Side-chain substitutions in a minibinder designed against M1-369

The target was M1-369, from Paenibacillaceae.

Target sequence: MNIESITVCEDTTSDFKPINITNTFYPEQSGSVQVLVQLSEIHTTTDVNFQWYISDEPEVPLATYTFSLERKSKKTRYAVGALDLRALLQLKEFNIFQKWFTIIEVEDSKRRVDFFLKKMGYGPSTLSNNFVNVPRINLKG

Starting binder sequence: MRRIRIDWDRIRVENDSGRYVELRIHESDDPRLRRAFLIELRRQAARLGLDTSEIDEALRRVERLL

Here is the predicted structure of the unmutated complex.
């Protein structure tokens, strides 16, 4: 088994193409972080593990996913871990706007990717008087 | 802190052929965090052709707490 690449992006297509490759995300504007893993040489059913961390508490992951990938005739295989940013935006238990990292484990291989969740910056009009998100200022910025 | 919800913090869905997906949430009782990870678990289960009904029920329970 080989990990050929790991791509951090905002979305993936149904045929595993990354959309908007970036390591920086604005939860007020985007729906997800996606970690796209390209694998080759899957000869037996193999477990894929994703561990999601925040840098403020790096000792224990917030969540761990494990799922199986079945062997399939020498084709490239893909695994995608995703994080729903809209669900996180309302979270009050900890500050989501920090560096995150994901550890990917497949067989004896262990890889790490980092990404950043940032709060949108507004100019002099950043004082919000309602829930309406107005990203136009920051999208052009 | 006390892990009072440890028994339901782990969801595993498996079929007869051994195909599976599993989620473990380690340190938070926050329903918003749980919802975010359950949405991803359901997506993975669906991609593997697994029954999502247990995950859908877990999502409904979490969403009532929001």
């Amino acid at each position: 088994m080989n990990i050929e690449s790991i791509t951090v992006c905002e979305d993936t297509t149904s045929d595993f193409k990354p959309i908007n490759i970036t390591n920086t995300f604005y939860p007020e504007q985007s729906g997800s972080v996606q970690v796209l893993v390209q694998l080759s040489e899957i000869h037996t059913t193999t477990d894929v593990n994703f561990q999601w961390y925040i840098s403020d508490e790096p000792e224990v992951p917030l969540a761990t996913y494990t799922f199986s990938l079945e062997r399939k005739s020498k084709k490239t295989r893909y695994a995608v871990g995703a994080l729903d940013l809209r669900a996180l935006l309302q979270l009050k238990e900890f500050n989501i706007f920090q560096k995150w990292f994901t550890i990917i484990e497949v067989e004896d291989s262990k890889r790490r990717v980092d990404f950043f969740l940032k709060k949108m910056g507004y100019g002099p009009s950043t004082l919000s008087n309602n829930f309406v998100n107005v990203p136009r200022i920051n999208l052009k910025g | 802190m006390r892990r009072i919800r440890i028994d339901w913090d782990r969801i595993r869905v498996e079929n007869d052929s051994g195909r599976y997906v599993e989620l473990r949430i380690h340190e938070s009782d926050d329903p918003r965090l749980r919802r975010a990870f359950l949405i991803e678990l359901r997506r993975q289960a669906a991609r593997l052709g697994l029954d999502t009904s247990e995950i859908d029920e877990a999502l409904r329970r979490v969403e009532r707490l929001l």

All structures and effects reported here were predicted by a model, and none was verified by experiment.

The first mutant carried p.Glu27Arg, in a binder loop where the glutamate lay against target Val60 and near the like-charged Glu57. The mutation was expected to enhance affinity, and this mutant became the working design. Arg27 formed a salt bridge with target Glu57, hydrogen-bonded to the backbones of Glu57 and Val60, and reached Pro61 and Leu62. Turning repulsion into attraction probably explained the gain.

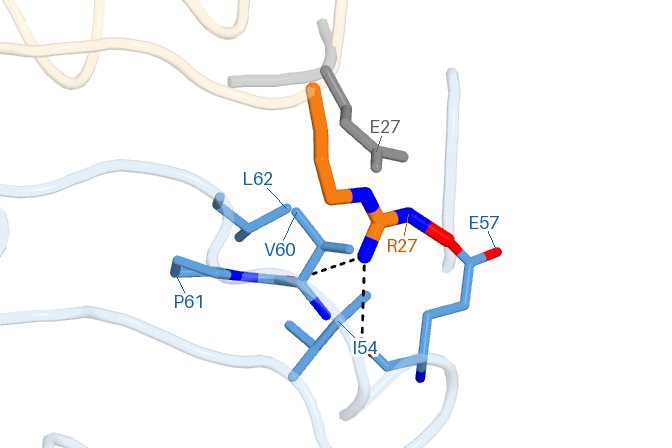
Binder p.Glu27Arg, with the old side chain in gray, the new in orange, and target residues including Glu57 and Val60 in blue. Throughout, dashed lines are the polar contacts of just the one model drawn; only those that persist from model to model count as bonds in the text.

Next, p.Leu23Tyr in the binder's third strand was combined with p.Glu40Ile in its first helix. Both original residues touched target Tyr65, and Glu40 also hydrogen-bonded to the backbone of target Ala82. The mutant scored far below the working design. Tyr23 gained a hydrogen bond to target Trp52, while Ile40 met target Leu83 and Asp84 in place of Tyr65 and Ala82. Crowding by the tyrosine or loss of the glutamate's hydrogen bond could have been responsible.

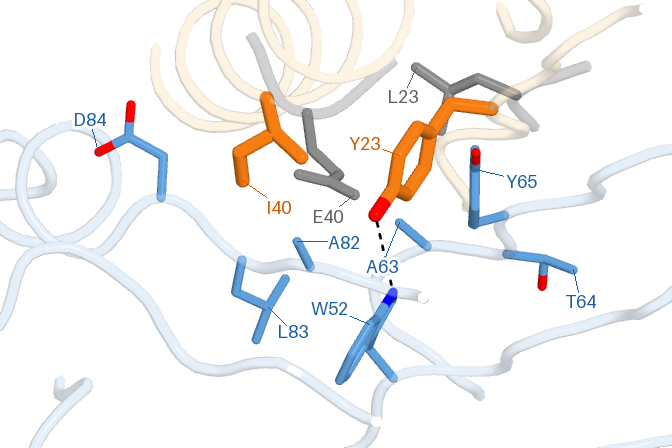
Binder p.Leu23Tyr and p.Glu40Ile, with target Trp52, Tyr65, Ala82 and Asp84.

The mutation p.Tyr20Ala was tried with the reversion p.Arg27Glu. Binder Tyr20, in the third strand, had rested against target Thr66 and Phe67 and hydrogen-bonded to Asp47 and Ser68, while Arg27 had paired with target Glu57. Together the changes were predicted to destabilize the complex severely, and no reliable binding arrangement emerged. Both the missing ring and the restored repulsion may have contributed.

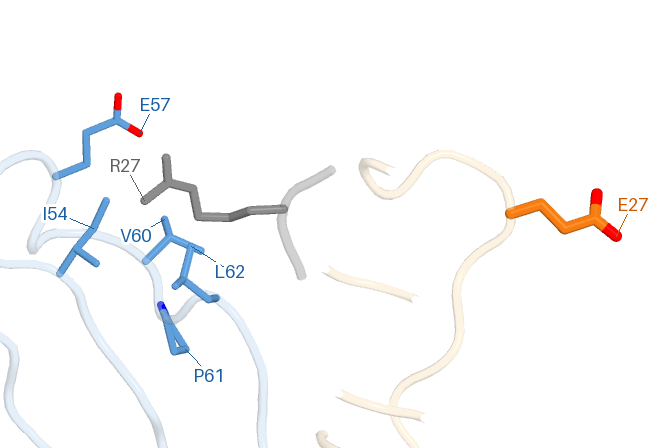
Binder p.Arg27Glu, overlaid on the earlier pose, beside target Glu57 and Val60.

Another mutant joined p.Glu22Asp to p.Arg27Met, altering a strand residue whose backbone bonded to that of target Thr66, along with the partner of target Glu57. It was predicted to bind much more weakly and could not be placed with confidence. Methionine cannot form a salt bridge, and aspartate is poorly suited to strands, so either change was a plausible cause.

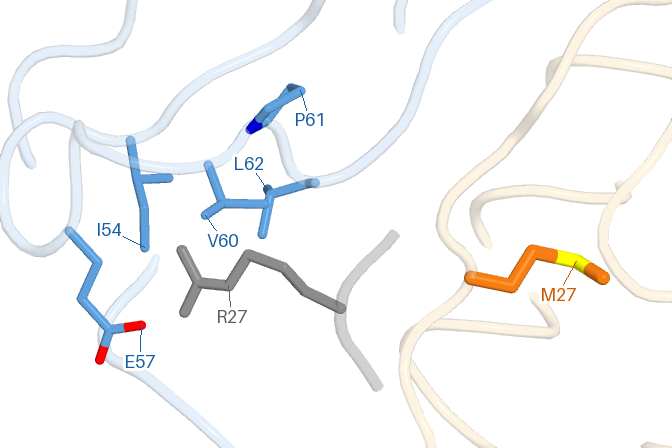
Binder p.Arg27Met, superimposed on the earlier pose, near target Glu57, Val60 and Leu62.

The pair p.Tyr20Phe and p.Leu41His changed the tyrosine bonded to target Asp47 and a first-helix leucine lying against target Tyr65. The predicted effect was strongly negative, leaving the binder's position uncertain. Phenylalanine lacked the hydroxyl that presumably engaged Asp47, and histidine brought polarity to a hydrophobic contact, but their costs could not be separated.

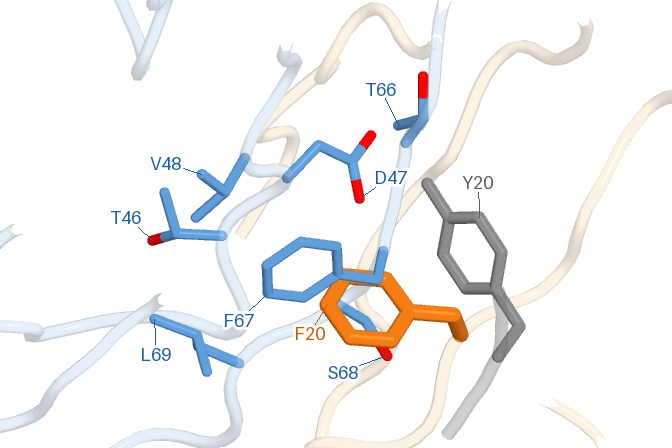
Binder p.Tyr20Phe, laid onto the earlier pose, with target Asp47, Phe67 and Ser68.

Adjacent strand residues were replaced in p.Glu22Leu and p.Leu23Tyr, where Glu22 had paired with the backbone of target Thr66 and Leu23 had touched target Tyr65. This combination was expected to reduce affinity greatly, and it yielded no dependable complex. Tyr23 had now appeared in two unfavorable mutants, suggesting that it was too bulky, although it was never tested alone.

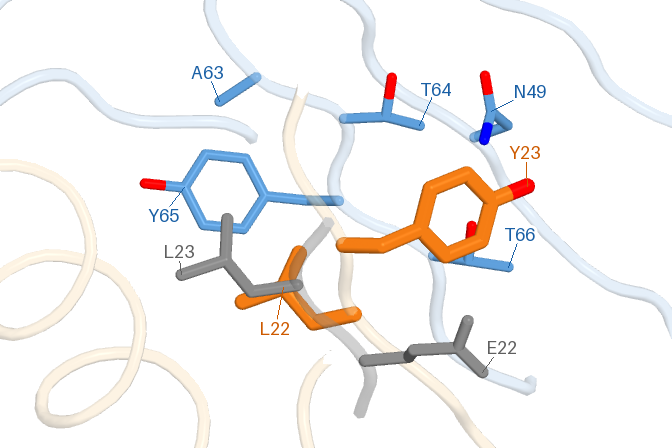
Binder p.Glu22Leu and p.Leu23Tyr, overlaid on the earlier pose, opposite target Thr64, Tyr65 and Thr66.

The next mutant carried p.Arg32Gly and p.Thr52Val. Arg32, in the binder's first helix, had leaned on target Gln90 and Leu91, whereas Thr52, in the second, had no consistent target contact. The pair was predicted to stabilize the complex, and both mutations entered the working design. Gly32 only grazed Leu91, and Val52 still had no steady partner. Binder Arg35 gained a hydrogen bond to target Gln90, although Arg27 lost some contact with target Glu57. These mixed changes did not clearly explain the improvement.

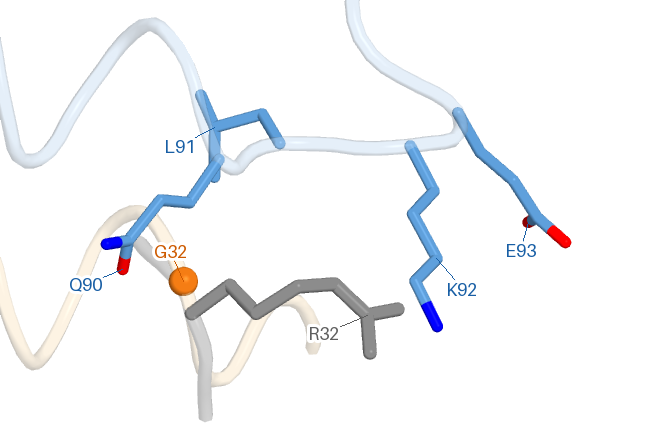
Binder p.Arg32Gly beside target Gln90 and Leu91.

The single mutation p.Leu48Lys replaced a first-helix leucine that lightly brushed target Phe67. It scored far below the working design, with no trustworthy placement of the binder. A charge may have been poorly accommodated beside the aromatic ring, given the binder residues then surrounding it.

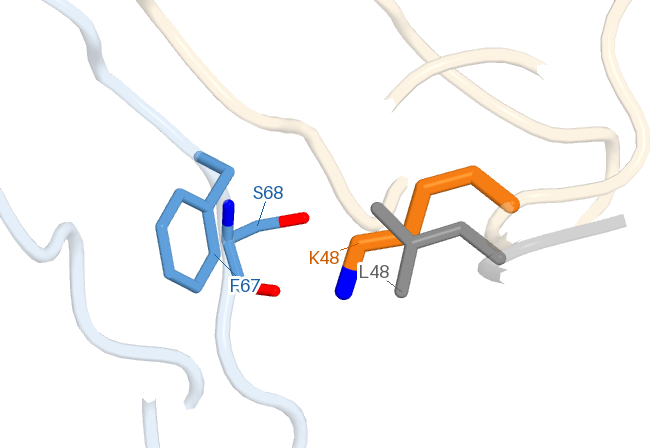
Binder p.Leu48Lys, superimposed on the earlier pose, near target Phe67 and Ser68.

The mutations p.His26Tyr and p.Glu40Asp were then made together. Binder His26, in the loop, had lain along target Val60 to Ala63 and hydrogen-bonded to Thr64, while Glu40 had contacted target Tyr65 and Ala82. The mutant was predicted to bind more weakly. Tyr26 kept the backbone pairing with target Leu62 but lost the hydrogen bond to Thr64, and the shorter Asp40 bonded to Tyr65 instead of the Ala82 backbone. Either lost bond might have accounted for the decline.

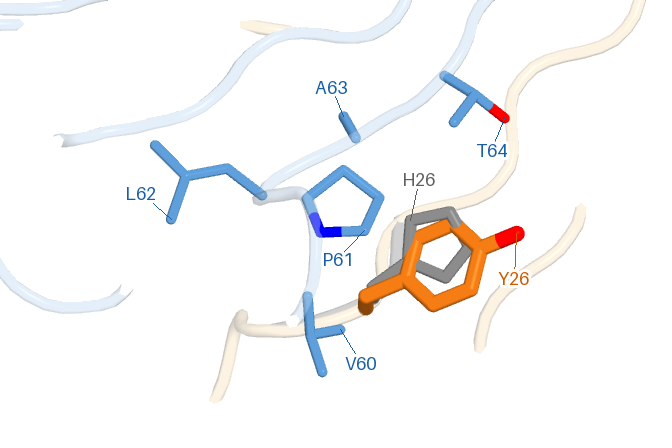
Binder p.His26Tyr alongside target Val60 through Thr64.

In the third strand, p.Val21Asn replaced a valine that sat against target Phe67. A large reduction in affinity was expected, and the model found no convincing bound arrangement. Asparagine is polar and favors strands less than valine does, so it probably weakened both the hydrophobic contact and the strand presenting it.

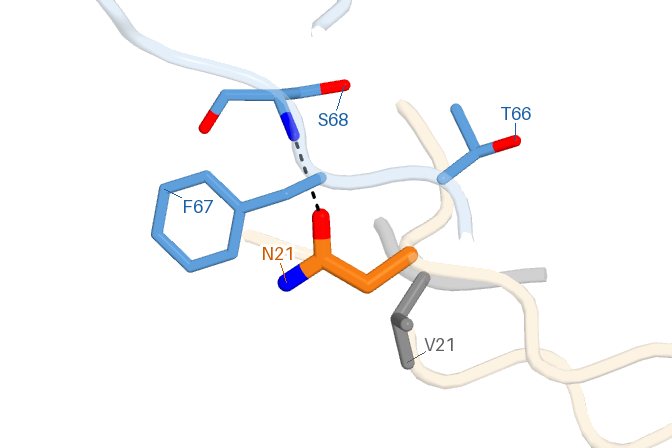
Binder p.Val21Asn with target Thr66, Phe67 and Ser68.

Another mutant combined p.Gln44Met with p.Leu48Lys, one helical turn apart. Gln44 had hydrogen-bonded to the backbone of target Val80, and Leu48 had made marginal contact with target Phe67. Predicted to bind more tightly, this mutant became the working design. Met44 settled against target Tyr65 and Phe67, while Lys48 lay along Phe67 and hydrogen-bonded to the backbone of target Ser68. Because the lysine alone had been strongly unfavorable, methionine appeared to make the difference, perhaps by covering the aromatic rings and helping to position the lysine. Methionine was not tested by itself.

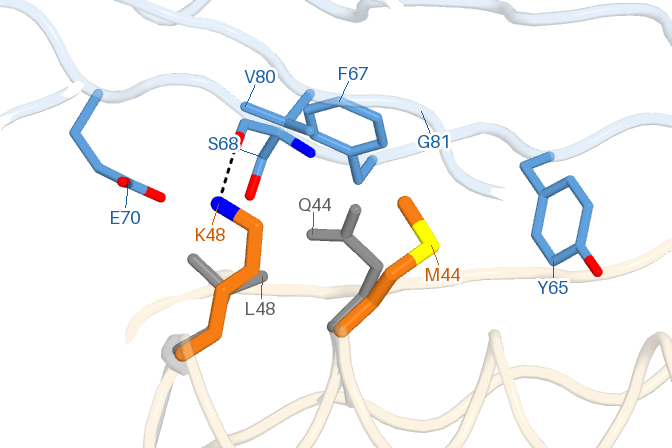
Binder p.Gln44Met and p.Leu48Lys, with target Tyr65, Phe67, Ser68 and Val80.

The pair p.Glu22Thr and p.Leu23Met altered the strand residues that met the target's Thr66 backbone and Tyr65, respectively. Its predicted effect was strongly negative. Both new residues preserved those interactions, so the contacts offered no explanation.

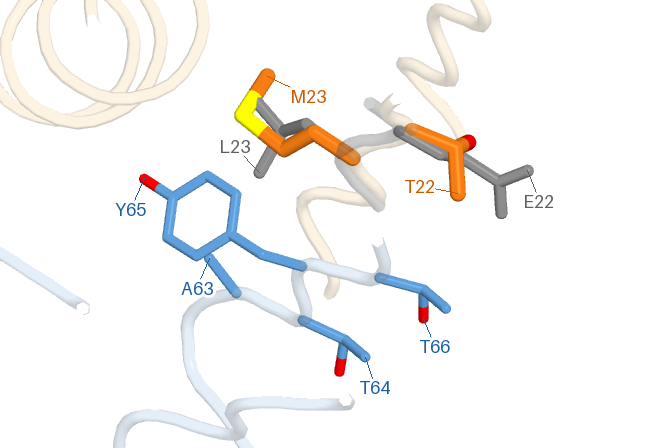
Binder p.Glu22Thr and p.Leu23Met opposite target Ala63 through Thr66.

With p.Gly32Gln, a side chain was added where glycine had only skimmed target Leu91. The mutation was predicted to destabilize the complex substantially. Gln32 found no lasting target contact and the binder shifted, separating its His26 from target Val60 and its Glu40 from target Tyr65. Glycine may have allowed a better seating of the helix than either glutamine or the original arginine.

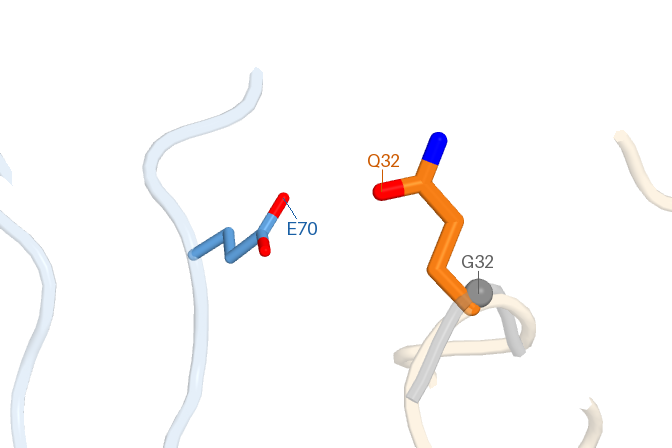
Binder p.Gly32Gln, with the old binder laid onto the new pose and target Glu70 drawn.

Next came p.Glu22Met with p.Arg27Thr. Glu22 had shared a backbone hydrogen bond with target Thr66, and Arg27 had bridged to target Glu57 while touching Leu62. The mutant scored far below the working design, and its binding geometry was unresolved. Loss of the salt bridge was a likely contributor, though a cost at binder position 22 could not be excluded.

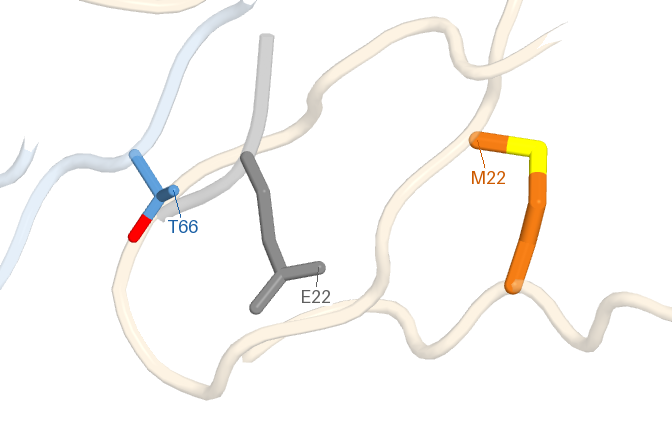
Binder p.Glu22Met, overlaid on the earlier pose, beside target Thr66.

The mutations p.Arg27Ser and p.Leu41Gln replaced the arginine paired with target Glu57 and the leucine against target Tyr65. Much weaker binding was predicted, without a credible model of the complex. Serine was short and uncharged, and glutamine was polar, so two separate anchors had probably been weakened at once.

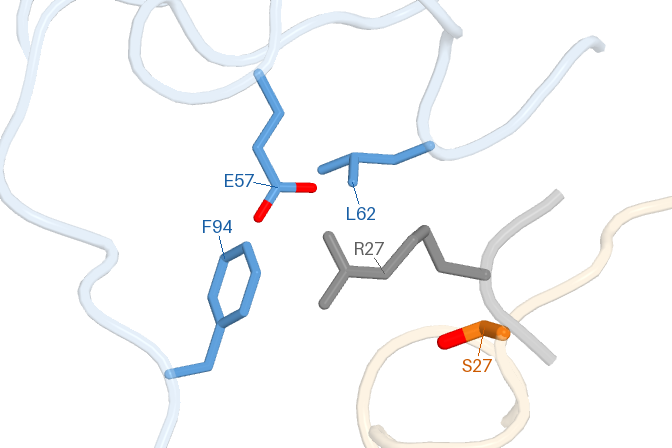
Binder p.Arg27Ser, laid onto the earlier pose, with target Glu57, Leu62 and Phe94.

In the binder loop, p.His26Glu and p.Arg27His changed the residues that engaged target Val60 to Thr64 and target Glu57, respectively. They were expected to reduce affinity sharply, and no contacts could be reliably assigned. Adding an acid while removing a positive charge may have made the loop repel Glu57.

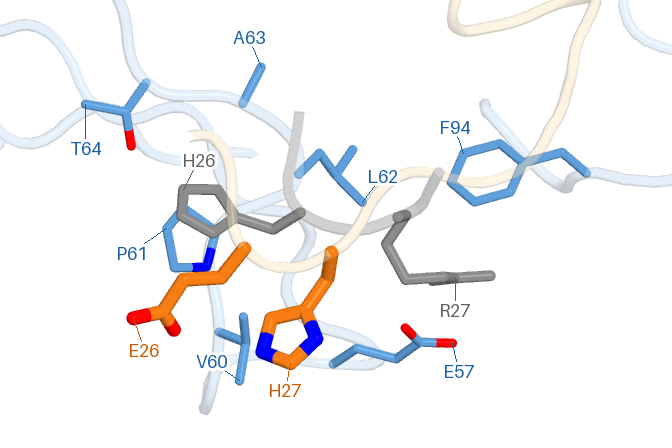
Binder p.His26Glu and p.Arg27His, superimposed on the earlier pose, near target Glu57, Leu62 and Thr64.

The mutation p.Phe37Trp enlarged a first-helix residue that contacted target Leu62, Ala63 and Tyr65. The mutant scored about level with the working design and was not adopted. Trp37 retained those contacts and also reached target Trp52 and Leu83, suggesting that there was room for a larger ring but little to gain from it.

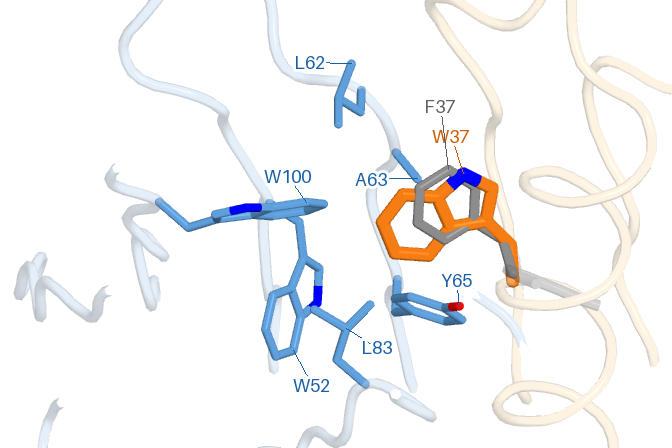
Binder p.Phe37Trp among target Trp52, Leu62, Tyr65 and Leu83.

The best design overall carried p.Glu27Arg, p.Arg32Gly, p.Gln44Met, p.Leu48Lys and p.Thr52Val, and was predicted to bind far more tightly than the starting binder.

Final binder sequence: MRRIRIDWDRIRVENDSGRYVELRIHRSDDPGLRRAFLIELRRMAARKGLDVSEIDEALRRVERLL

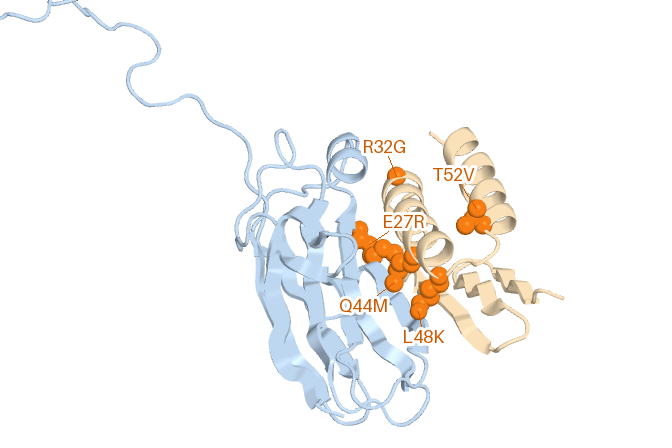
The whole final complex, with the target in pale blue, the binder in pale orange and side chains differing from the start as orange spheres.

Taken together, the predictions favored a binder that paired its strand and loop backbone, at positions 20, 22, 24 and 26, with target Ser68, Thr66, Thr64 and Leu62. They also favored nonpolar cover for target Tyr65 and Phe67, supplied by binder Val21, Leu23, Leu41, Met44 and either phenylalanine or tryptophan at position 37. Around this core, the preferred binder had Arg27 opposite target Glu57, Tyr20 bonded to target Asp47, His26 bonded to target Thr64, and Glu40 reaching target Ala82. Glycine was preferred to glutamine at binder position 32, and Lys48 was favored only alongside Met44.

The predictions argued against an acid at binder position 27 and against asparagine at position 21. More tentatively, because the evidence came from paired mutations, they disfavored other replacements of binder Arg27, polar residues at position 41, and changes to Tyr20, Glu22, Leu23, His26 or Glu40.